Side-chain preferences of an antibody Fv modelled against a MafI family immunity protein

The target was a MafI family immunity protein, or possibly one domain of it. Its site combined a largely acidic helical surface with neighbouring loops that presented a phenylalanine and the C-terminal tail.

Target sequence: MREALETGLDEQLSCLLRVGADIQAVRDVLVAYRDKGFCAEAVYKHLASLRPGASEELEDRILEAMDIASGFCSAGSRVWDVVQ

Starting Fv: VH: EVQLLESGGGLVQPGGSLRLSCAASGFTFSSHNMSWVRQAPGKGLEWVSSIKNDGSEIYYADSVKGRFTISRDNSKNTLYLQMNSLRAEDTAVYYCARGFVNTPVVLGILEVWGQGTTVTVSS VL: QAVLTQPASLSASPGASASLTCTLRSGLRVRDYYIYWYQQKPGSPPQYLLRYFSDKVKQQGSGVPSRFSGSKDASANAGILLISGLQSEDEADYYCMIVYDDGNVFGGGTKLTVL

Folding the sequences together gives this model.
């Protein structure tokens, strides 16, 4: 059924990561995924799929975003607080 | 106060079975992935199994696959390890360990550990 | 061939630094892994210290002093736990760990003695 998460957000996420945007801008896209009903695991796996072929600097930014999606960050930075 | 308390260890013959329990208190158990890690006498740590907070993902070490079953009852704040077909090499202190809060990532950080319960497999 | 290799023991003086290594087997690149570190004092369960992927991608455990830090030595294919300003309470066993092959894999541990 689903082939990509959401084409507009997927493109925006990829672009922000590749240009080295501030982590807050990347986080805002993660919030947009959440607000559209995507779960943390789906977004985490999507981010992981961007790692093959990435430069070390791009991979670090992808991993930083994955840490936000998995909750390995400060409480104020978390996007998916699954305890609702 | 966050606590994990293991129980159910004991002496058992090879081929026997034992069920370990880990009673959790002082935190929201259903928000954490959980693991079992063992340590044979005088040896290092060996990860045994992990289970996602909602029970939907389960992982086992190759050494215990098909013999051990991890489960959890979130209404009782309890983690379990059913150990069947026990062998001498299963002799160890068994720790339960709590993963990081509200994460879909089951493997990795083992943040809080219990005091352990001892399993001895001997004829 | 063990996935992770740690030296069995290491000694260092109070106030000095200790550098504990965790070497990945050939075929694995340390660049590709978070390296997790755990401390175990005699008679106690282990305690999570930190994990390290890169200088920008790392996390310290709750309440773990900043004198504990992670790094990597790519030429040695190893994760490094640095403990600066050694105190007698740092005498413990230290285990590294990686997530590998759908499991948590520990190293054999290093006994740190503070003399």

Binding was never measured, and every structure and outcome described here was predicted by computation. Binder residues are marked HC (heavy chain) or LC (light chain) and numbered sequentially along each chain, not by an antibody scheme. Unmarked residues belong to the target.

In the starting design, CDR-H3 gathered around F72 through HC F100, HC T103, HC V105 and HC I109, while HC K52 formed a salt bridge with E41. The light chain faced the other acidic side chains, with LC R31 paired with E56 and D60, and LC R51 with D67.

The first trial, HC V105I + HC I109A, left predicted binding about the same. HC V105 had lain against Y44 and F72, whereas the isoleucine touched only Y44. The alanine still reached F72, and LC Q59 lost its hydrogen bond to D67. These aliphatic exchanges appeared to be tolerated together, but the starting design was retained.

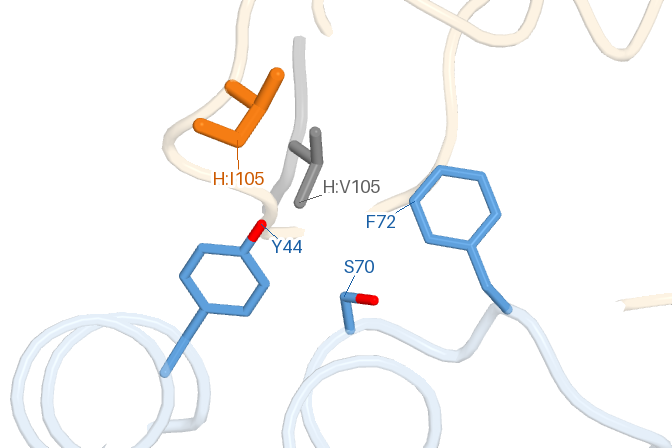
HC V105I is shown near Y44, S70 and F72, with the old side chain in gray, the new one in orange and target residues in blue. The close-ups each come from a single predicted structure, whose polar contacts are dashed; the text counts only contacts that most of the models share.

HC V105Y + LC K56I was predicted to impair binding. A bulky ring replaced the valine beside Y44 and F72, while the CDR-L2 lysine had held no stable contact to lose. Crowding by the tyrosine was plausible, but the variant could not be placed reliably on the target.

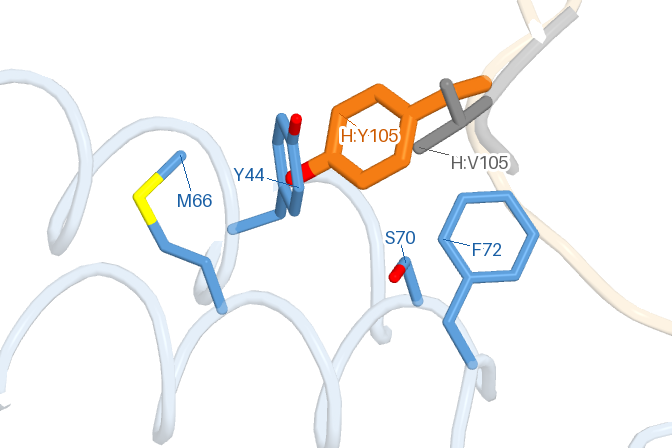
HC V105Y is overlaid on the earlier design's pose, beside Y44, M66, S70 and F72.

With HC F100M + LC V57W, predicted binding was weaker than for the starting design. Methionine replaced the ring that had rested on G71 and F72, and tryptophan enlarged a CDR-L2 side chain that had fitted against D60 and L63. Either could have spoiled the fit, and the modelled complex was too uncertain to distinguish them.

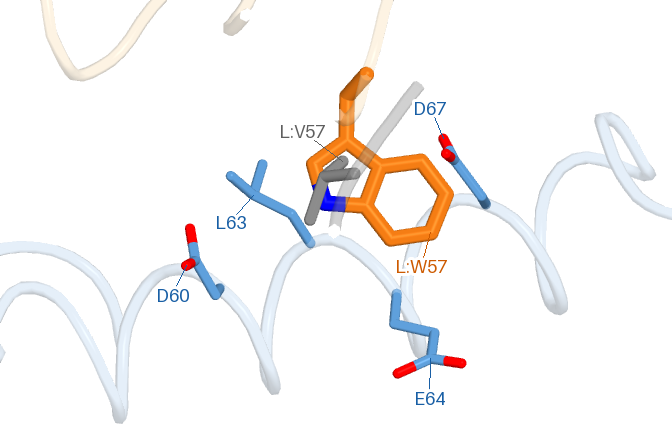
LC V57W is shown with D60, L63, E64 and D67.

HC V105W + LC Y34K weakened predicted binding. Tryptophan demanded far more room than valine near Y44 and F72, and lysine replaced a CDR-L1 tyrosine that had hydrogen-bonded to D67. Lysine can pair with aspartate, but no dependable arrangement emerged to show whether it did.

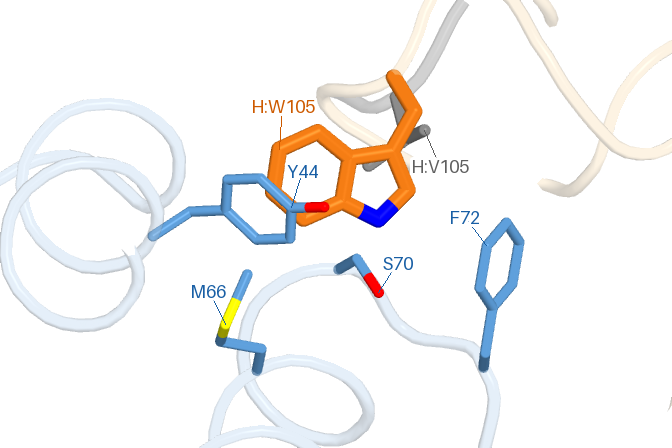
HC V105W is superimposed on the earlier design's pose, near Y44, M66, S70 and F72.

HC E57H + HC V105Y was predicted to impair binding. The CDR-H2 glutamate had made no lasting contact, and the variant's own contacts were unresolved. An aromatic residue at HC 105 had now fared poorly alongside three different changes, suggesting that the space by Y44 and F72 did not suit a large ring.

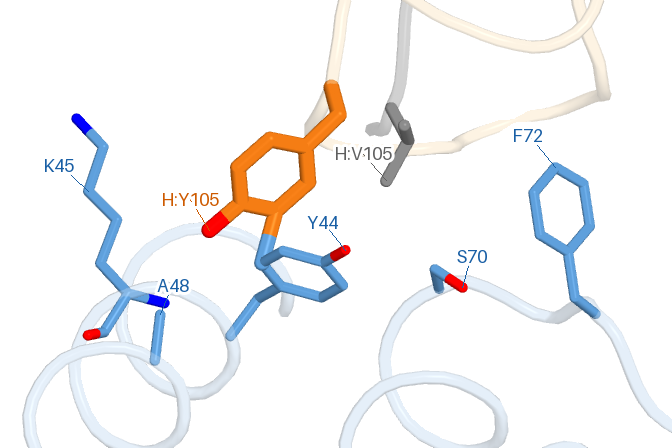
HC V105Y is shown among Y44, K45, A48, S70 and F72.

For HC S31I + LC R31N, predicted binding was weaker, so the starting design remained the best design so far. The CDR-H1 serine had only grazed V83, whereas the CDR-L1 arginine had formed salt bridges with E56 and D60 and a hydrogen bond to the E56 backbone. Loss of its charge seemed the likelier cause, although the variant's placement was uncertain.

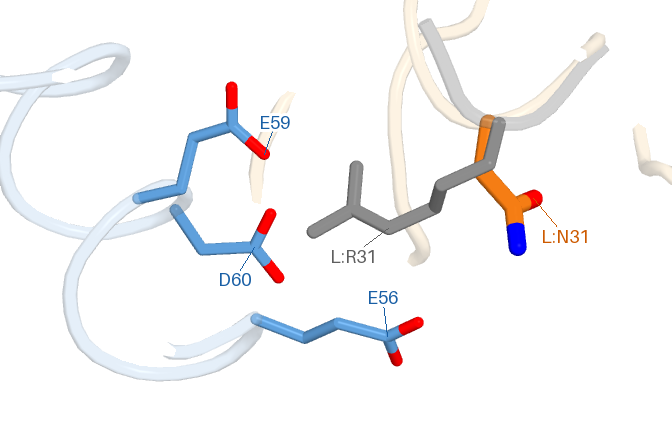
LC R31N is overlaid on the earlier design's pose, facing E56, E59 and D60.

HC N102F + HC I109P was predicted to improve binding greatly, and both changes were carried forward. Phenylalanine lay against V82 as asparagine had, offering a larger nonpolar surface to a nonpolar partner. Proline gave up steady contact with F72. Elsewhere, LC K56 settled against D60 and LC Q59 lost its bond to D67. Better burial of V82 or a stiffer CDR-H3 may have helped, but the contacts alone did not explain so large a gain.

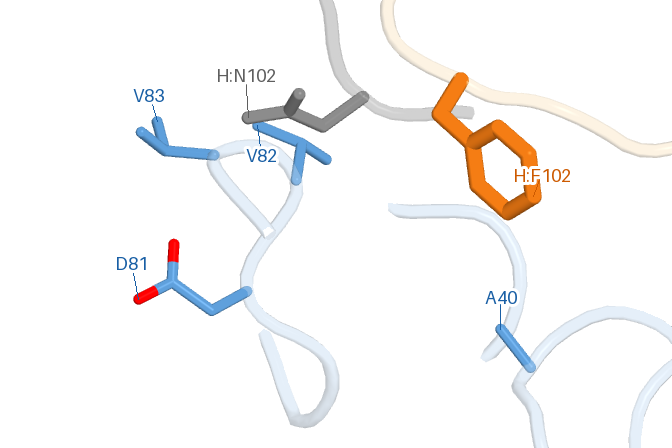
HC N102F is shown with A40, D81, V82 and V83.

With HC T103F + LC K56R, predicted binding was stronger, and this variant became the best design so far. The threonine, which by then only brushed S70, gave way to a ring resting on S70 and F72. Arginine kept the lysine's contact with D60 and added a salt bridge to E64, probably through its longer reach. HC F100 also gained contact with G71 and LC V57 with E64, although HC K52 came close to the similarly charged K45. Either change could have contributed.

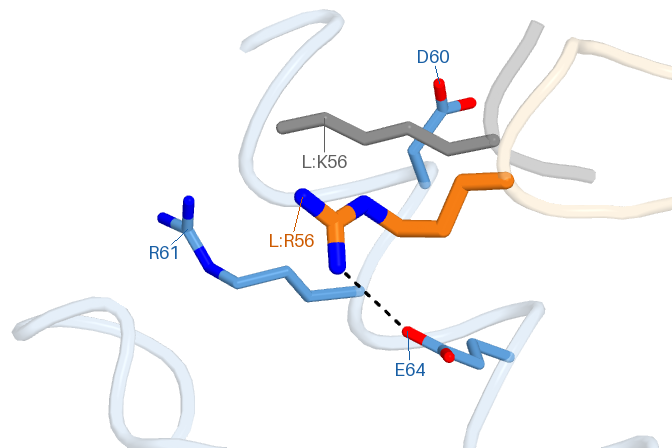
LC K56R is shown beside D60, R61 and E64.

LC R31Y + LC R51K was predicted to impair binding severely. Tyrosine removed the charge facing E56 and D60. Lysine preserved the charge of the framework arginine, but lacked the flat guanidinium group that may have helped it pair with D67 while lying against F72. No reliable complex was obtained, and the two effects could not be separated.

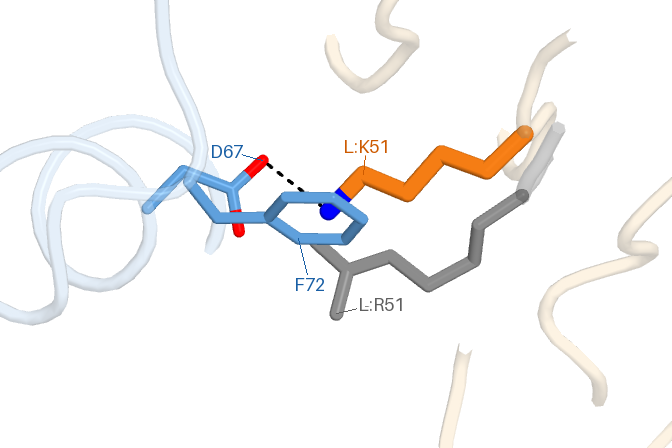
LC R51K is shown with D67 and F72.

HC T28V + LC R56Q gave weaker predicted binding than the best design so far. Valine, having no hydroxyl, lost the CDR-H1 threonine's hydrogen bond to Q84 and merely skimmed V83. Neutral glutamine stayed against D60 but lost the salt bridge with E64. Each change thus removed a polar interaction that may have mattered.

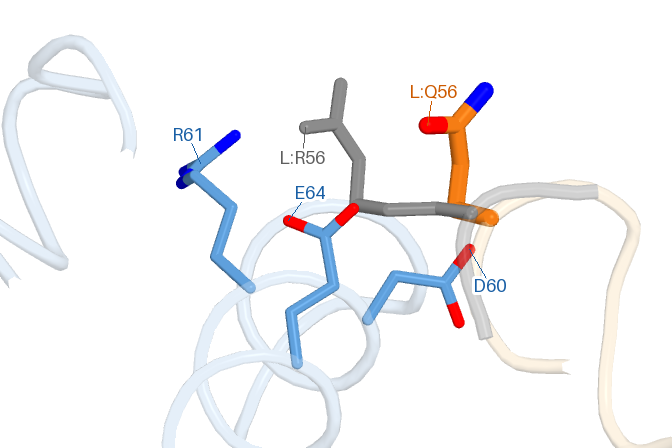
LC R56Q is shown beside D60, R61 and E64.

HC K52R + HC P109L was predicted to impair binding. The CDR-H2 arginine kept the salt bridge with E41 and avoided K45, and leucine touched F72, as the proline did in the best design so far. However, HC F103 lost its hold on S70 and F72, while HC F102 picked up A40 and S70. The cost may therefore have come from a rearrangement of CDR-H3.

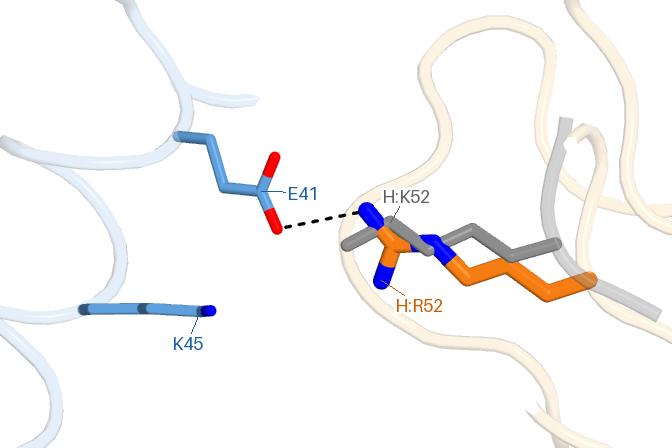
HC K52R is shown with E41 and K45.

For HC F100W + LC R31N, predicted binding was much weaker. Tryptophan remained against G71 and F72 and added a hydrogen bond to the G71 backbone, but asparagine kept none of the arginine's interactions with E56 and D60. New bonds from LC R56 to D60 and from HC T28 to the Q84 backbone apparently could not compensate.

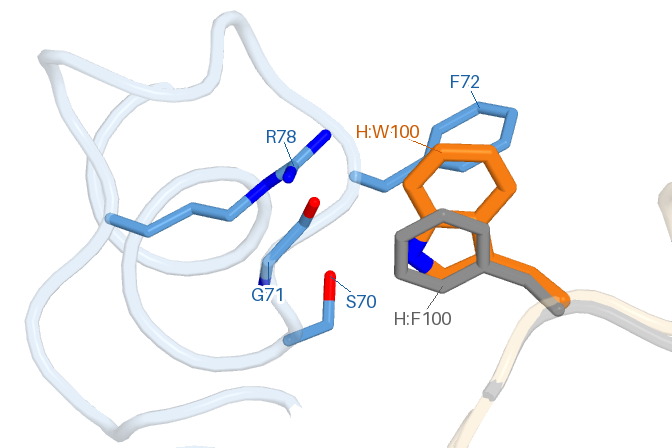
HC F100W is shown near S70, G71, F72 and R78.

HC F100W + LC R31A weakened predicted binding relative to the best design so far, though by less. Tryptophan made the same contacts as in the preceding trial, and alanine likewise failed to engage E56 or D60. Both results pointed to the missing arginine, although tryptophan was never tested alone. The contacts did not explain why alanine cost less than asparagine.

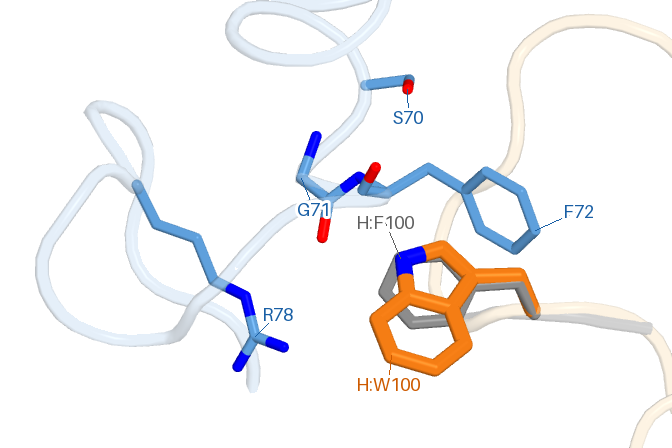
HC F100W is shown in this variant with S70, G71, F72 and R78.

HC V105D + HC P109I was predicted to improve binding, and both changes were kept. The valine had by then become only a marginal neighbour of Y44, whereas aspartate lay against it and formed a hydrogen bond. A short carboxylate plausibly suited the tyrosine hydroxyl without crowding the loop. HC 109 returned to its original isoleucine, still touching F72, and may have shared in the gain.

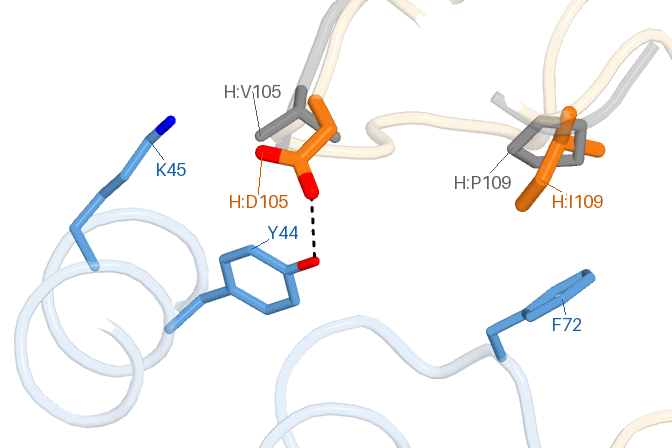
HC V105D + HC P109I is shown with Y44, K45 and F72.

With HC P104V + LC R56H, predicted binding was weaker. Valine kept the proline's contact with Y44 but not with E41. Histidine, shorter than arginine and mostly neutral, lost the E64 salt bridge and scarcely reached R61 and E64. HC K52 also parted from E41, HC V101 from V82 and HC F103 from F72, suggesting that the proline had helped shape CDR-H3.

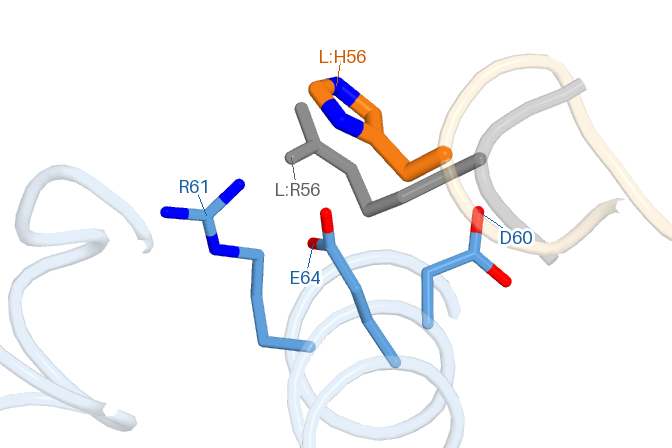
LC R56H is shown beside D60, R61 and E64.

HC F103W + HC D105G was predicted to impair binding greatly. Tryptophan left F72 and spread across A40, E41, Y44, A69 and S70, while glycine gave up the bond to Y44. HC K52 and HC P104 lost E41, and HC V101 lost V82, although HC T28 gained contact with V83 and Q84. The larger ring, in a more flexible loop, may have displaced its neighbours.

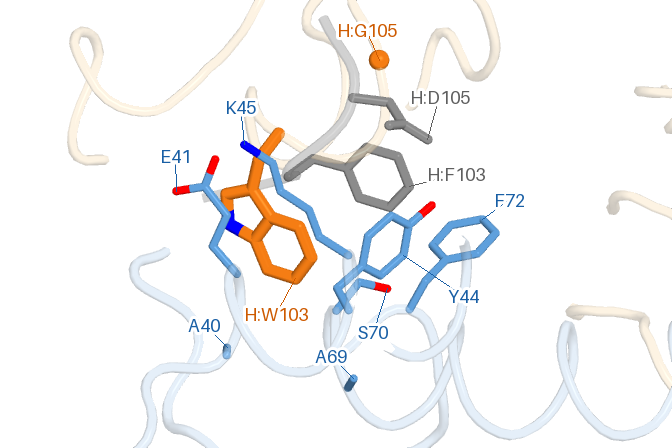
HC F103W + HC D105G is shown with A40, E41, Y44, K45, A69, S70 and F72.

The best design overall carried HC N102F + HC T103F + HC V105D + LC K56R. Its predicted binding was far stronger than that of the starting design, and its interface was modelled with confidence.

Final Fv: VH: EVQLLESGGGLVQPGGSLRLSCAASGFTFSSHNMSWVRQAPGKGLEWVSSIKNDGSEIYYADSVKGRFTISRDNSKNTLYLQMNSLRAEDTAVYYCARGFVFFPDVLGILEVWGQGTTVTVSS VL: QAVLTQPASLSASPGASASLTCTLRSGLRVRDYYIYWYQQKPGSPPQYLLRYFSDRVKQQGSGVPSRFSGSKDASANAGILLISGLQSEDEADYYCMIVYDDGNVFGGGTKLTVL

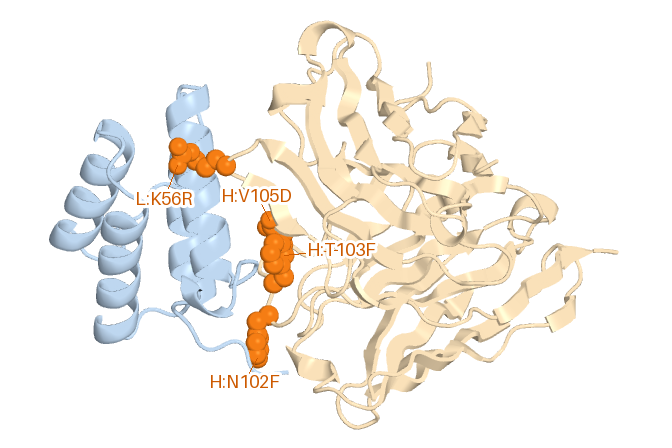
The whole final complex is shown with the target in pale blue, the binder in pale orange and the side chains that differ from the start as orange spheres.

Taken together, the predictions favored positive side chains facing the acidic helices: arginine at LC 31 for E56 and D60, at LC 51 for D67 and at LC 56 for E64, with lysine at HC 52 for E41. Against the loops they favored nonpolar surface, with HC F100, HC F103 and HC I109 around F72 and phenylalanine at HC 102 towards the tail. Beside Y44 they favored proline at HC 104 and a short hydrogen-bond acceptor at HC 105. Because changes were made in pairs, these individual preferences remained inferences. The predictions argued against replacing the light-chain arginines, placing large rings at HC 105 or LC 57, and gaining new contacts at the expense of those with E41 and F72.